# Editing a nanobody against the cell division protein BolA

The target is the cell division protein BolA from a Porticoccaceae bacterium.

Target sequence: MNQNEINDLLNSNFKNSVIKVTLKDSYCNIFIASDQFKGLSKLKCQQLVYSYISEQIASGSIHAVDLKLMTLQEYRNEDSPK

Starting nanobody, numbered sequentially along the chain: QVQLQESGGGLVQAGGSLRLSCAASGTTISDFSNGWYRQAPGKEREFVATIIFGDIKYYADSVKGRFTISRDNAKNTVYLQMNSLKPEDTAVYYCAVIKPSGSGSYIWSRYWGQGTQVTVSS

The two are predicted to dock like this:
Amino acid sequence: MNQNEINDLLNSNFKNSVIKVTLKDSYCNIFIASDQFKGLSKLKCQQLVYSYISEQIASGSIHAVDLKLMTLQEYRNEDSPK
Amino acid sequence: QVQLQESGGGLVQAGGSLRLSCAASGTTISDFSNGWYRQAPGKEREFVATIIFGDIKYYADSVKGRFTISRDNAKNTVYLQMNSLKPEDTAVYYCAVIKPSGSGSYIWSRYWGQGTQVTVSS
Repeated sequence: MNQNEINDLLNSNFKNSVIKVTLKDSYCNIFIASDQFKGLSKLKCQQLVYSYISEQIASGSIHAVDLKLMTLQEYRNEDSPK
Repeated sequence: QVQLQESGGGLVQAGGSLRLSCAASGTTISDFSNGWYRQAPGKEREFVATIIFGDIKYYADSVKGRFTISRDNAKNTVYLQMNSLKPEDTAVYYCAVIKPSGSGSYIWSRYWGQGTQVTVSS
């Protein structure tokens, strides 16, 4: 399992979305801004993302997955250039 | 505090069956991923099976068709039904839950039980 494999799985399931994946040692950092999160609770958003990669996480040597999830509107409001 | 307690291990002859249980407290397992892992002497801990929300299940190739993971949400308990056991299934079996580590955090971490010994004799 590698960073590109996770990135490809997420891109195939999150259209028109901002996706960033970093896999370092045993820790996977995933950022997604997507309209698919509209109307979902924070837990439901996490479950949705986890469901797409759950086999890779369960079968691999990853100790933790850090998810940063938001809508595209939230991303526009929070991702201001400095 | 998450606590996981495995039970149901023991000595069994090849071809036999065992059912492992993992009782959880300090968390509600139905919202998260639950799994079974095993570690044989001198080997690294390896994945056996996982069940996630919506009852989607994944298995290691070495156990497909022989092992079944399930969960009883009312009892907050995860099960591993092990059939057609082989000597190579001998290991300490650990249950785990993968869940967020704190409020306001989206960090999902694996929390381990203490393990239960399964020994399969020929």

All structures and effects on binding are computed rather than measured, and may be mistaken.

## 1. Pro100 to Gly

Changing Pro100 to Gly in the binder's CDR3 is predicted to be severely damaging, and the mutant cannot be placed reliably on the target. The proline only grazes target Gln46, so lost contact explains little. Its rigid ring may help shape the loop in this design. The starting sequence remains the running best.

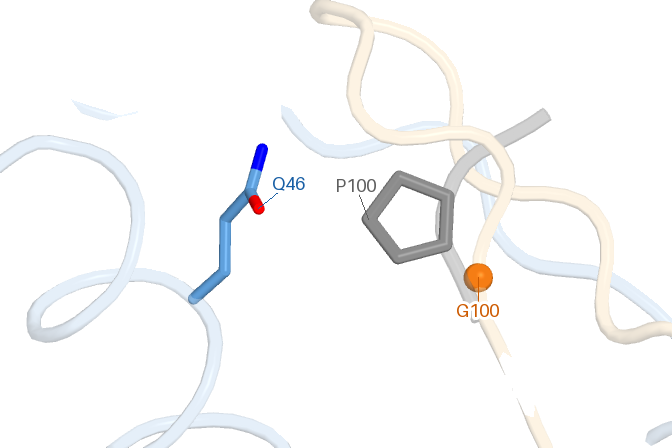
Pro100 to Gly beside target Gln46, with the old side chain in gray, the new one in orange and target residues in blue. Dashes in these pictures mark polar contacts in a single prediction; a bond that most other predictions lack is treated as absent in the text.

## 2. Asp31 to Ser

With Asp31 changed to Ser in CDR1, predicted binding is essentially unchanged. The aspartate rests against target Leu43 and makes a backbone hydrogen bond to Gln47, both on a helix. Serine gives up the packing but keeps the bond, which suggests that the negative charge is dispensable. The edit is not carried forward.

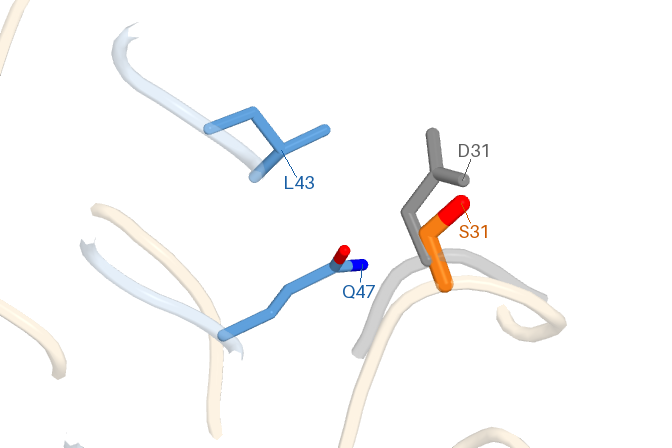
Asp31 to Ser, with target Leu43 and Gln47.

## 3. Ile107 to Trp

The CDR3 edit Ile107 to Trp is strongly disfavored by the calculation, which finds no dependable binding arrangement. Isoleucine lies against Asp66 on a target strand. A broad, rigid indole may fit poorly there, and it offers no charge to complement the carboxylate. The running best keeps Ile107.

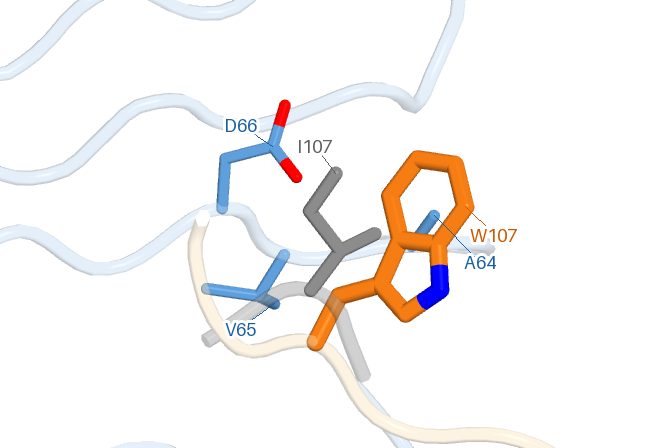
Ile107 to Trp, with target Ala64, Val65 and Asp66.

## 4. Arg110 to Ile

Replacing Arg110 with Ile in CDR3 is predicted to be highly deleterious, leaving the complex poorly defined. Arginine hydrogen-bonds to the backbone of target Ile57 and Ile62, where a helix gives way to a loop. A short hydrocarbon side chain cannot donate such bonds, which probably accounts for the loss. The edit is discarded.

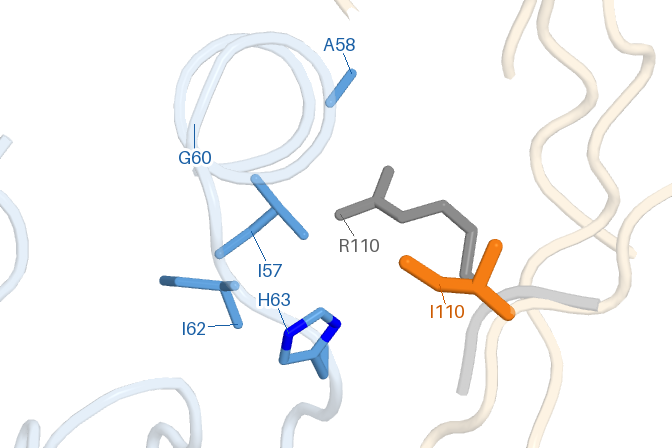
Arg110 to Ile, overlaid on the earlier complex, with target Ile57, Gly60 and Ile62.

## 5. Arg110 to Lys

Arg110 to Lys is predicted to be tolerated, with no real gain or loss. The bonds to the backbone of target Ile57 and Ile62 are replaced by one to the backbone of Gly60. Taken with the isoleucine mutant, this suggests that the site needs a long, positively charged donor but is flexible about which carbonyl it reaches. Arginine stays in the running best.

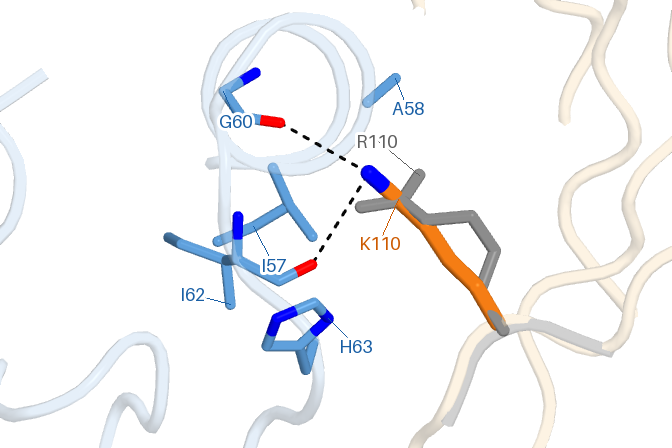
Arg110 to Lys, with target Ile57, Gly60 and Ile62.

## 6. Ser105 to Leu, Tyr106 to Phe and Ser109 to Ala

When CDR3 receives Ser105 to Leu, Tyr106 to Phe and Ser109 to Ala together, predicted binding is sharply reduced and no trustworthy complex emerges. In the running best, Ser105 brushes target Gln46, and Ser109 brushes His63 and Ala64. Tyr106 packs against target Lys42, Gln46, Leu67 and Leu69 and pairs its backbone with that of Leu67. Each edit removes a hydroxyl, and leucine also adds bulk, but their effects cannot be separated. None is kept.

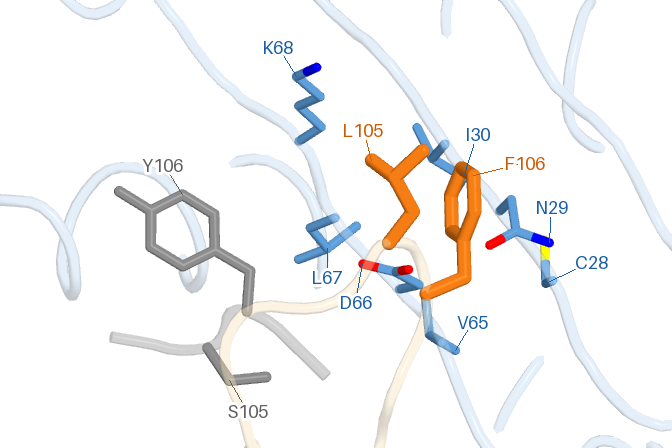
Tyr106 to Phe and Ser105 to Leu, overlaid on the earlier complex, with target Val65, Asp66, Leu67 and Lys68.

## 7. Asp31 to Gly, Phe53 to Tyr and Tyr58 to Leu

Combining Asp31 to Gly in CDR1 with Phe53 to Tyr and Tyr58 to Leu in CDR2 is predicted to be very damaging, and the binder's position becomes uncertain. All three original residues meet target helices: Asp31 at Leu43 and Gln47, Phe53 at Gln47, Tyr50 and Ser51, and Tyr58 at Glu55. A looser backbone, an added hydroxyl or a lost aromatic ring could each contribute. The running best stands.

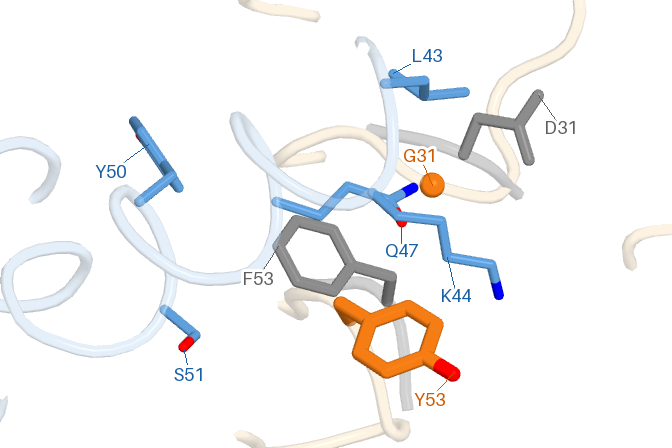
Phe53 to Tyr and Asp31 to Gly, overlaid on the earlier complex, with target Leu43, Gln47, Tyr50 and Ser51.

## 8. Tyr106 to His

The calculation heavily disfavors Tyr106 to His and yields no convincing placement for the mutant. Tyrosine bridges a target helix, at Lys42 and Gln46, and a strand, at Leu67 and Leu69. The smaller, more polar imidazole probably covers this largely nonpolar surface less well, even though its backbone could in principle still pair with Leu67. Tyrosine is retained.

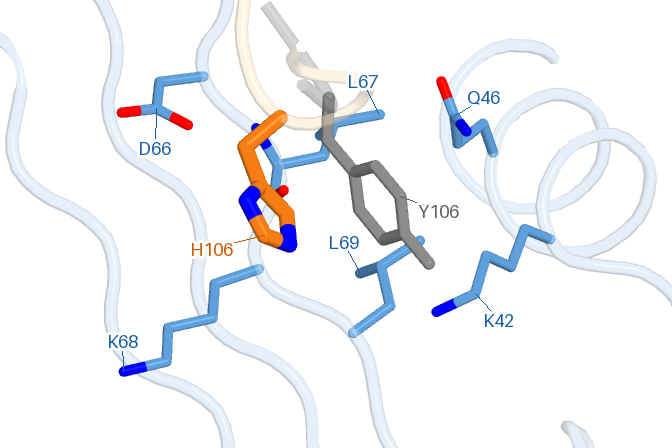
Tyr106 to His, overlaid on the earlier complex, with target Lys42, Gln46, Leu67 and Leu69.

## 9. Ser33 to Lys

A large drop in predicted binding follows the CDR1 edit Ser33 to Lys, and the mutant has no well-defined position on the target. The small serine sits against target Tyr50. A long, charged side chain probably lacks room so close to the helix and would be costly to bury. The edit is dropped.

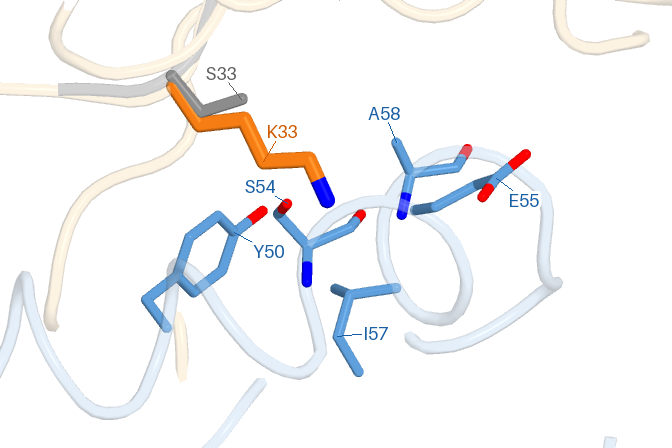
Ser33 to Lys, overlaid on the earlier complex, with target Tyr50, Ser54 and Ile57.

## 10. Tyr106 to Asp

Tyr106 to Asp is predicted to be strongly deleterious, again without a reliable complex. Aspartate might seem a good partner for target Lys42, but it removes the ring that covers Leu67 and Leu69 and puts a charge beside them. As with histidine, the likely problem is a smaller, more polar group where broad packing is needed. The starting sequence is still the running best.

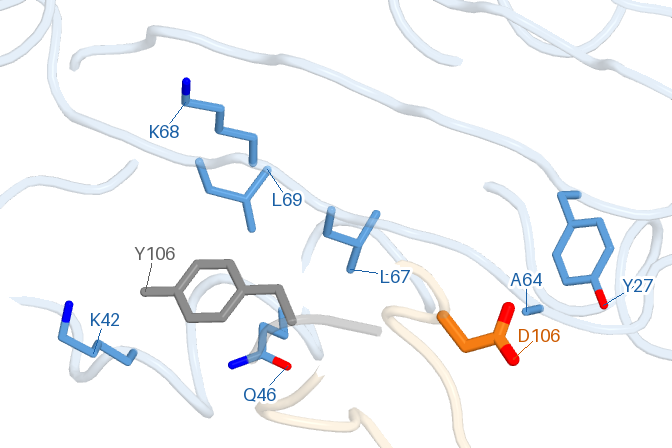
Tyr106 to Asp, overlaid on the earlier complex, with target Lys42, Gln46, Leu67 and Leu69.

## 11. Ile98 to Met

Ile98 to Met, near the base of CDR3, is predicted to be advantageous. Isoleucine packs only against target Tyr50, whereas methionine keeps that contact and extends to Ala64 and Val65 on the strand. The longer, unbranched side chain appears to fill nonpolar space between helix and strand. Binder Ser105 also gains a backbone hydrogen bond to target Gln46, and binder Arg110 pairs its backbone with that of His63. This mutant becomes the running best.

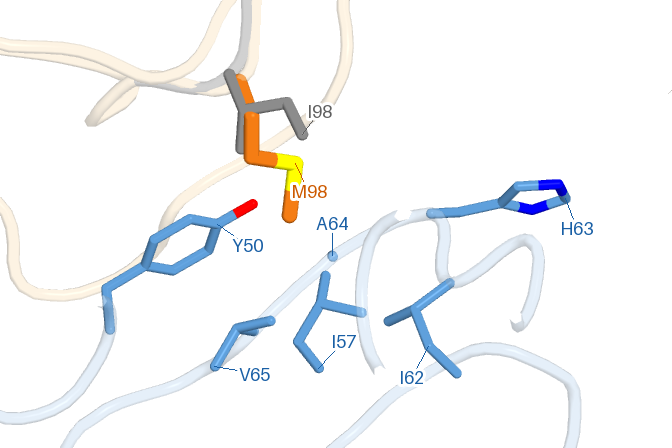
Ile98 to Met, with target Tyr50, Ala64 and Val65.

## 12. Tyr58 to Lys

Predicted binding is reduced by Tyr58 to Lys in CDR2. Lysine preserves the packing against target Glu55 and adds a salt bridge to it, but the backbone hydrogen bond from binder Ser105 to target Gln46 disappears. An ion pair that is probably exposed to water may be worth less than the aromatic surface it replaces. The running best keeps Tyr58.

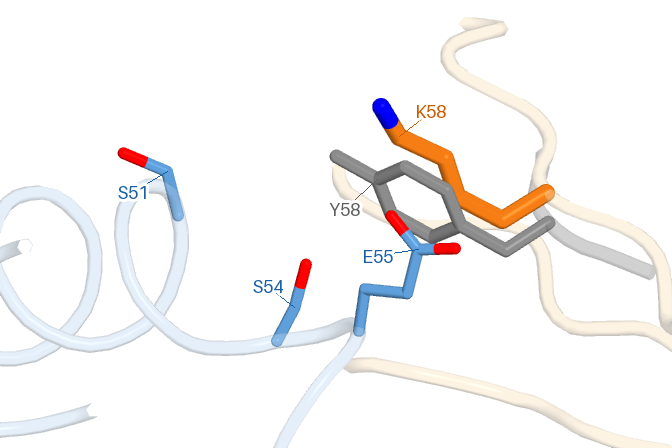
Tyr58 to Lys, with target Ser51, Ser54 and Glu55.

## 13. Ser109 to Asp

Introducing Ser109 to Asp in CDR3 is predicted to be severely damaging, and no credible complex is obtained. Serine makes only glancing contact with target His63 and Ala64, which does not explain so large an effect. A carboxylate might disturb the neighboring binder residues Trp108 and Arg110, both of which hydrogen-bond to the target. The edit is not adopted.

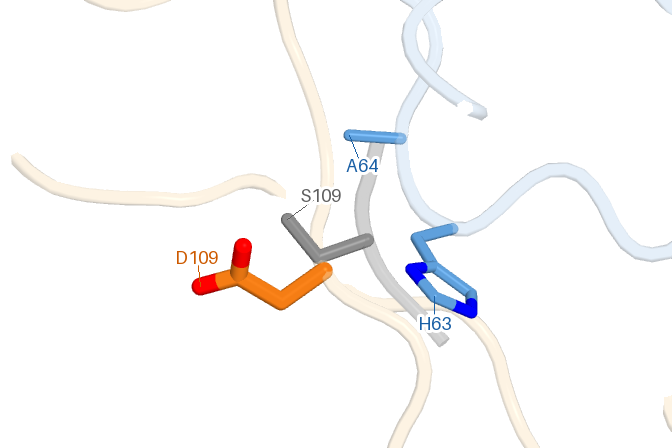
Ser109 to Asp, overlaid on the earlier complex, with target His63 and Ala64.

## 14. Gly104 to Arg

Gly104 to Arg in CDR3 is disfavored by the calculation. Neither residue makes a lasting contact with the target, yet binder Tyr106 loses its packing against target Leu69. The effect is therefore probably indirect, with glycine allowing a loop shape that seats the tyrosine fully. Gly104 is retained.

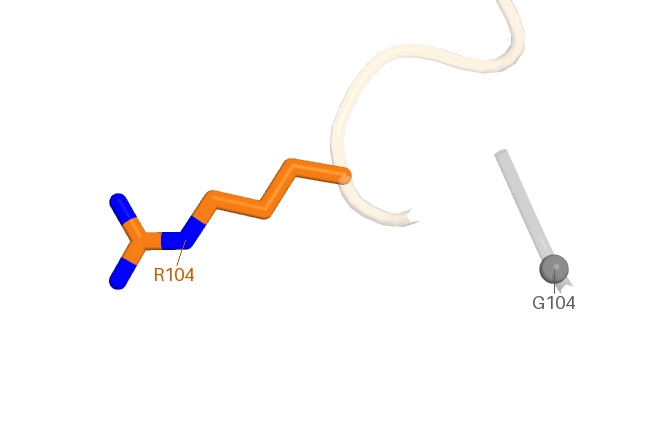
Gly104 to Arg, with the earlier binder overlaid on the new complex and no target residue near enough to be drawn.

## 15. Asp31 to Tyr, Tyr58 to Val and Ser109 to Ala

Together, Asp31 to Tyr, Tyr58 to Val and Ser109 to Ala are predicted to be highly deleterious, leaving the mode of binding unresolved. The edits put a bulky ring where the binder meets target Leu43 and Gln47, shorten the side chain lying against Glu55, and remove a hydroxyl near His63 and Ala64. Ser109 to Ala also appears in mutant 6, but it is never tested alone and cannot be singled out. All three edits are discarded.

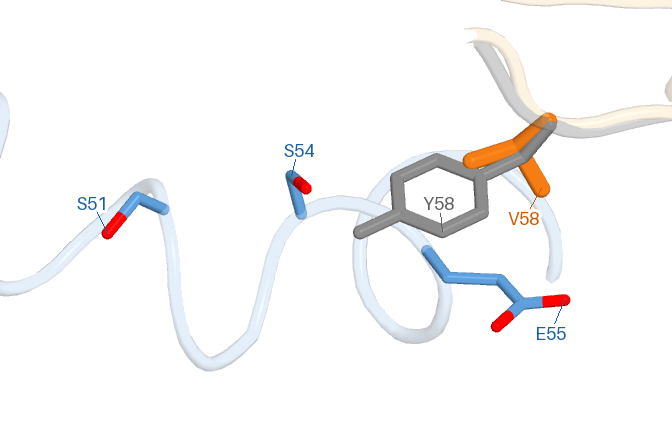
Tyr58 to Val, overlaid on the earlier complex, with target Ser51, Ser54 and Glu55.

## 16. Ser33 to Gly, Asn34 to Ser and Ile107 to Arg

Predicted binding is improved when Ser33 to Gly and Asn34 to Ser in CDR1 accompany Ile107 to Arg in CDR3. Arginine keeps the packing against target Asp66 and adds a salt bridge, a charge match that neither isoleucine nor tryptophan can provide. Gly33 touches target Tyr50 more lightly than serine does, and position 34 has no stable target contact before or after.

The packing around target Tyr50 also reorganizes. Binder Phe32 now meets Gln46 and Tyr50, and binder Ile52 reaches Tyr50, while Met98 loses its contacts with Tyr50, Ala64 and Val65. Either the salt bridge or this repacking could underlie the gain, so no single edit can take the credit. All three enter the running best.

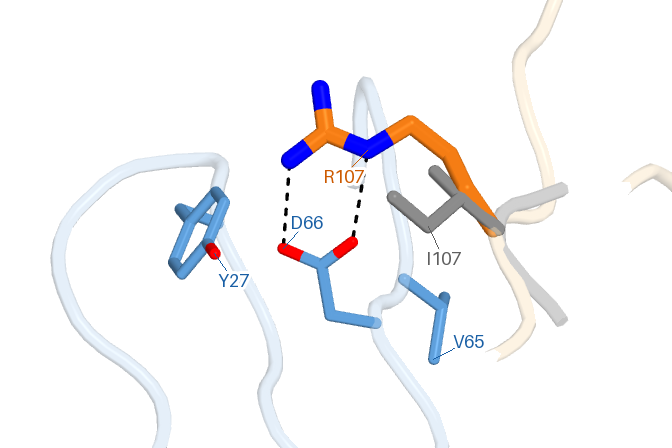
Ile107 to Arg, with target Tyr27, Val65 and Asp66.

## 17. Pro100 to Gly

In the current running best, Pro100 to Gly is predicted to be beneficial. Glycine gives up proline's slight contact with target Gln46 and forms no steady one of its own. Elsewhere, binder Gly33 gains a backbone hydrogen bond to target Tyr50, Met98 returns to that ring, and framework Tyr37 packs against target Gly60. Binder Phe47 and Ile52 lose contact with target Ser59 and Ser54, respectively.

The same edit is predicted to be severely damaging in mutant 1, so its effect depends on the edits since adopted at positions 33, 34, 98 and 107. Added flexibility may let CDR3 settle around the rearranged interface. The edit is carried forward.

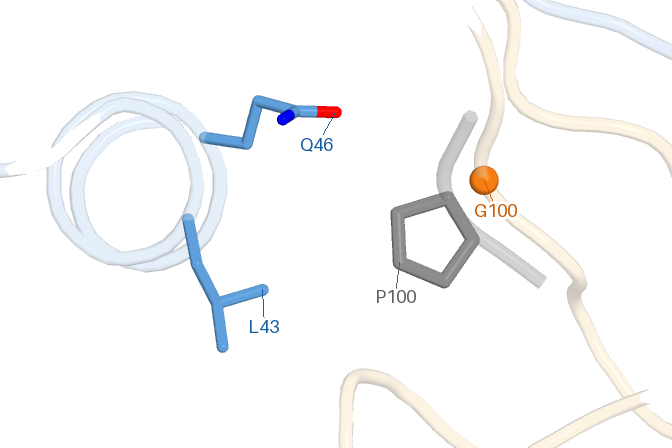
Pro100 to Gly, with target Leu43 and Gln46.

## 18. Asp31 to Gly

On its own, Asp31 to Gly is predicted to be damaging. The backbone hydrogen bond to target Gln47 survives, but the packing against Leu43 does not. Binder Gly33 loses its bond to target Tyr50, and binder Tyr37 and Arg110 leave Gly60, while Phe47 and Ile52 regain Ser59 and Ser54. Serine also forfeits Leu43 in mutant 2 at no predicted cost, albeit in a different background, so extra flexibility in CDR1 may matter more than that contact. Asp31 is retained.

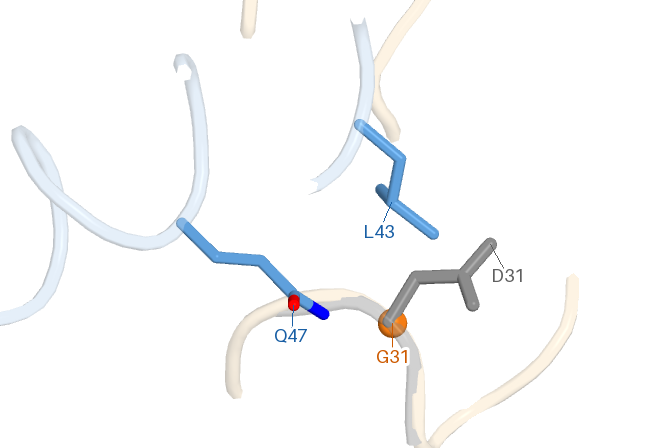
Asp31 to Gly, with target Leu43 and Gln47.

## The final design and what the target favors

Mutant 17 is the best design overall. It carries Ser33 to Gly, Asn34 to Ser, Ile98 to Met, Pro100 to Gly and Ile107 to Arg. Its predicted binding is much improved over the start, and its interface is modelled with confidence.

Final sequence: QVQLQESGGGLVQAGGSLRLSCAASGTTISDFGSGWYRQAPGKEREFVATIIFGDIKYYADSVKGRFTISRDNAKNTVYLQMNSLKPEDTAVYYCAVMKGSGSGSYRWSRYWGQGTQVTVSS

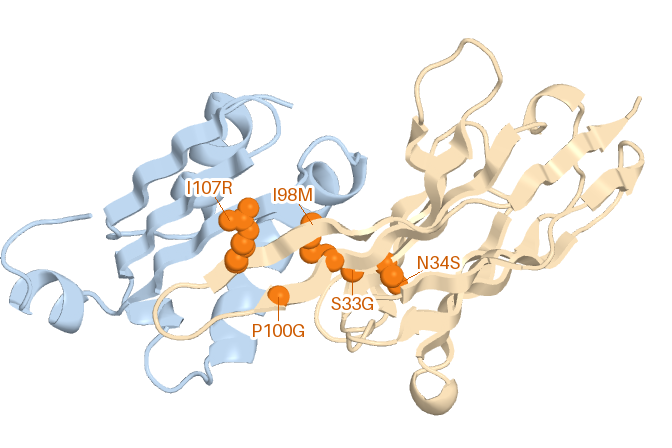
The whole final complex, with the target in pale blue, the binder in pale orange and side chains that differ from the start as orange spheres.

Along the target strand, the predictions favor a CDR3 that combines backbone pairing with large side chains. Binder Tyr106 pairs with target Leu67 and covers Lys42, Gln46 and Leu69. Trp108, which is never edited, pairs with Val65, hydrogen-bonds to Gln46 and packs against Val49, Tyr50, Ile57 and Leu67. Between them, Arg107 forms a salt bridge with target Asp66 and rests on Tyr27, although its benefit is seen only in combination. Position 110 appears to need a long, positive donor, arginine or lysine, for the target backbone between Ile57 and Ile62.

On the helical face, the favored design surrounds target Tyr50 with binder Phe32, Phe53 and a flexible, nonpolar Met98, and keeps position 33 very small. Aspartate or serine suits position 31 in the backgrounds tested. Tyrosine is preferred at position 58, against target Ser54 and Glu55, while framework Tyr37 and Phe47 join CDR2 Thr50 in holding target Ala58.

The predictions argue against smaller polar residues at binder position 106, tryptophan at 107, aspartate at 109, isoleucine at 110, arginine at 104 and lysine at 33 or 58, even where a new salt bridge forms. Glycine needs to be judged in context: it is disfavored at 31, and favored at 100 only after the other adopted edits are in place.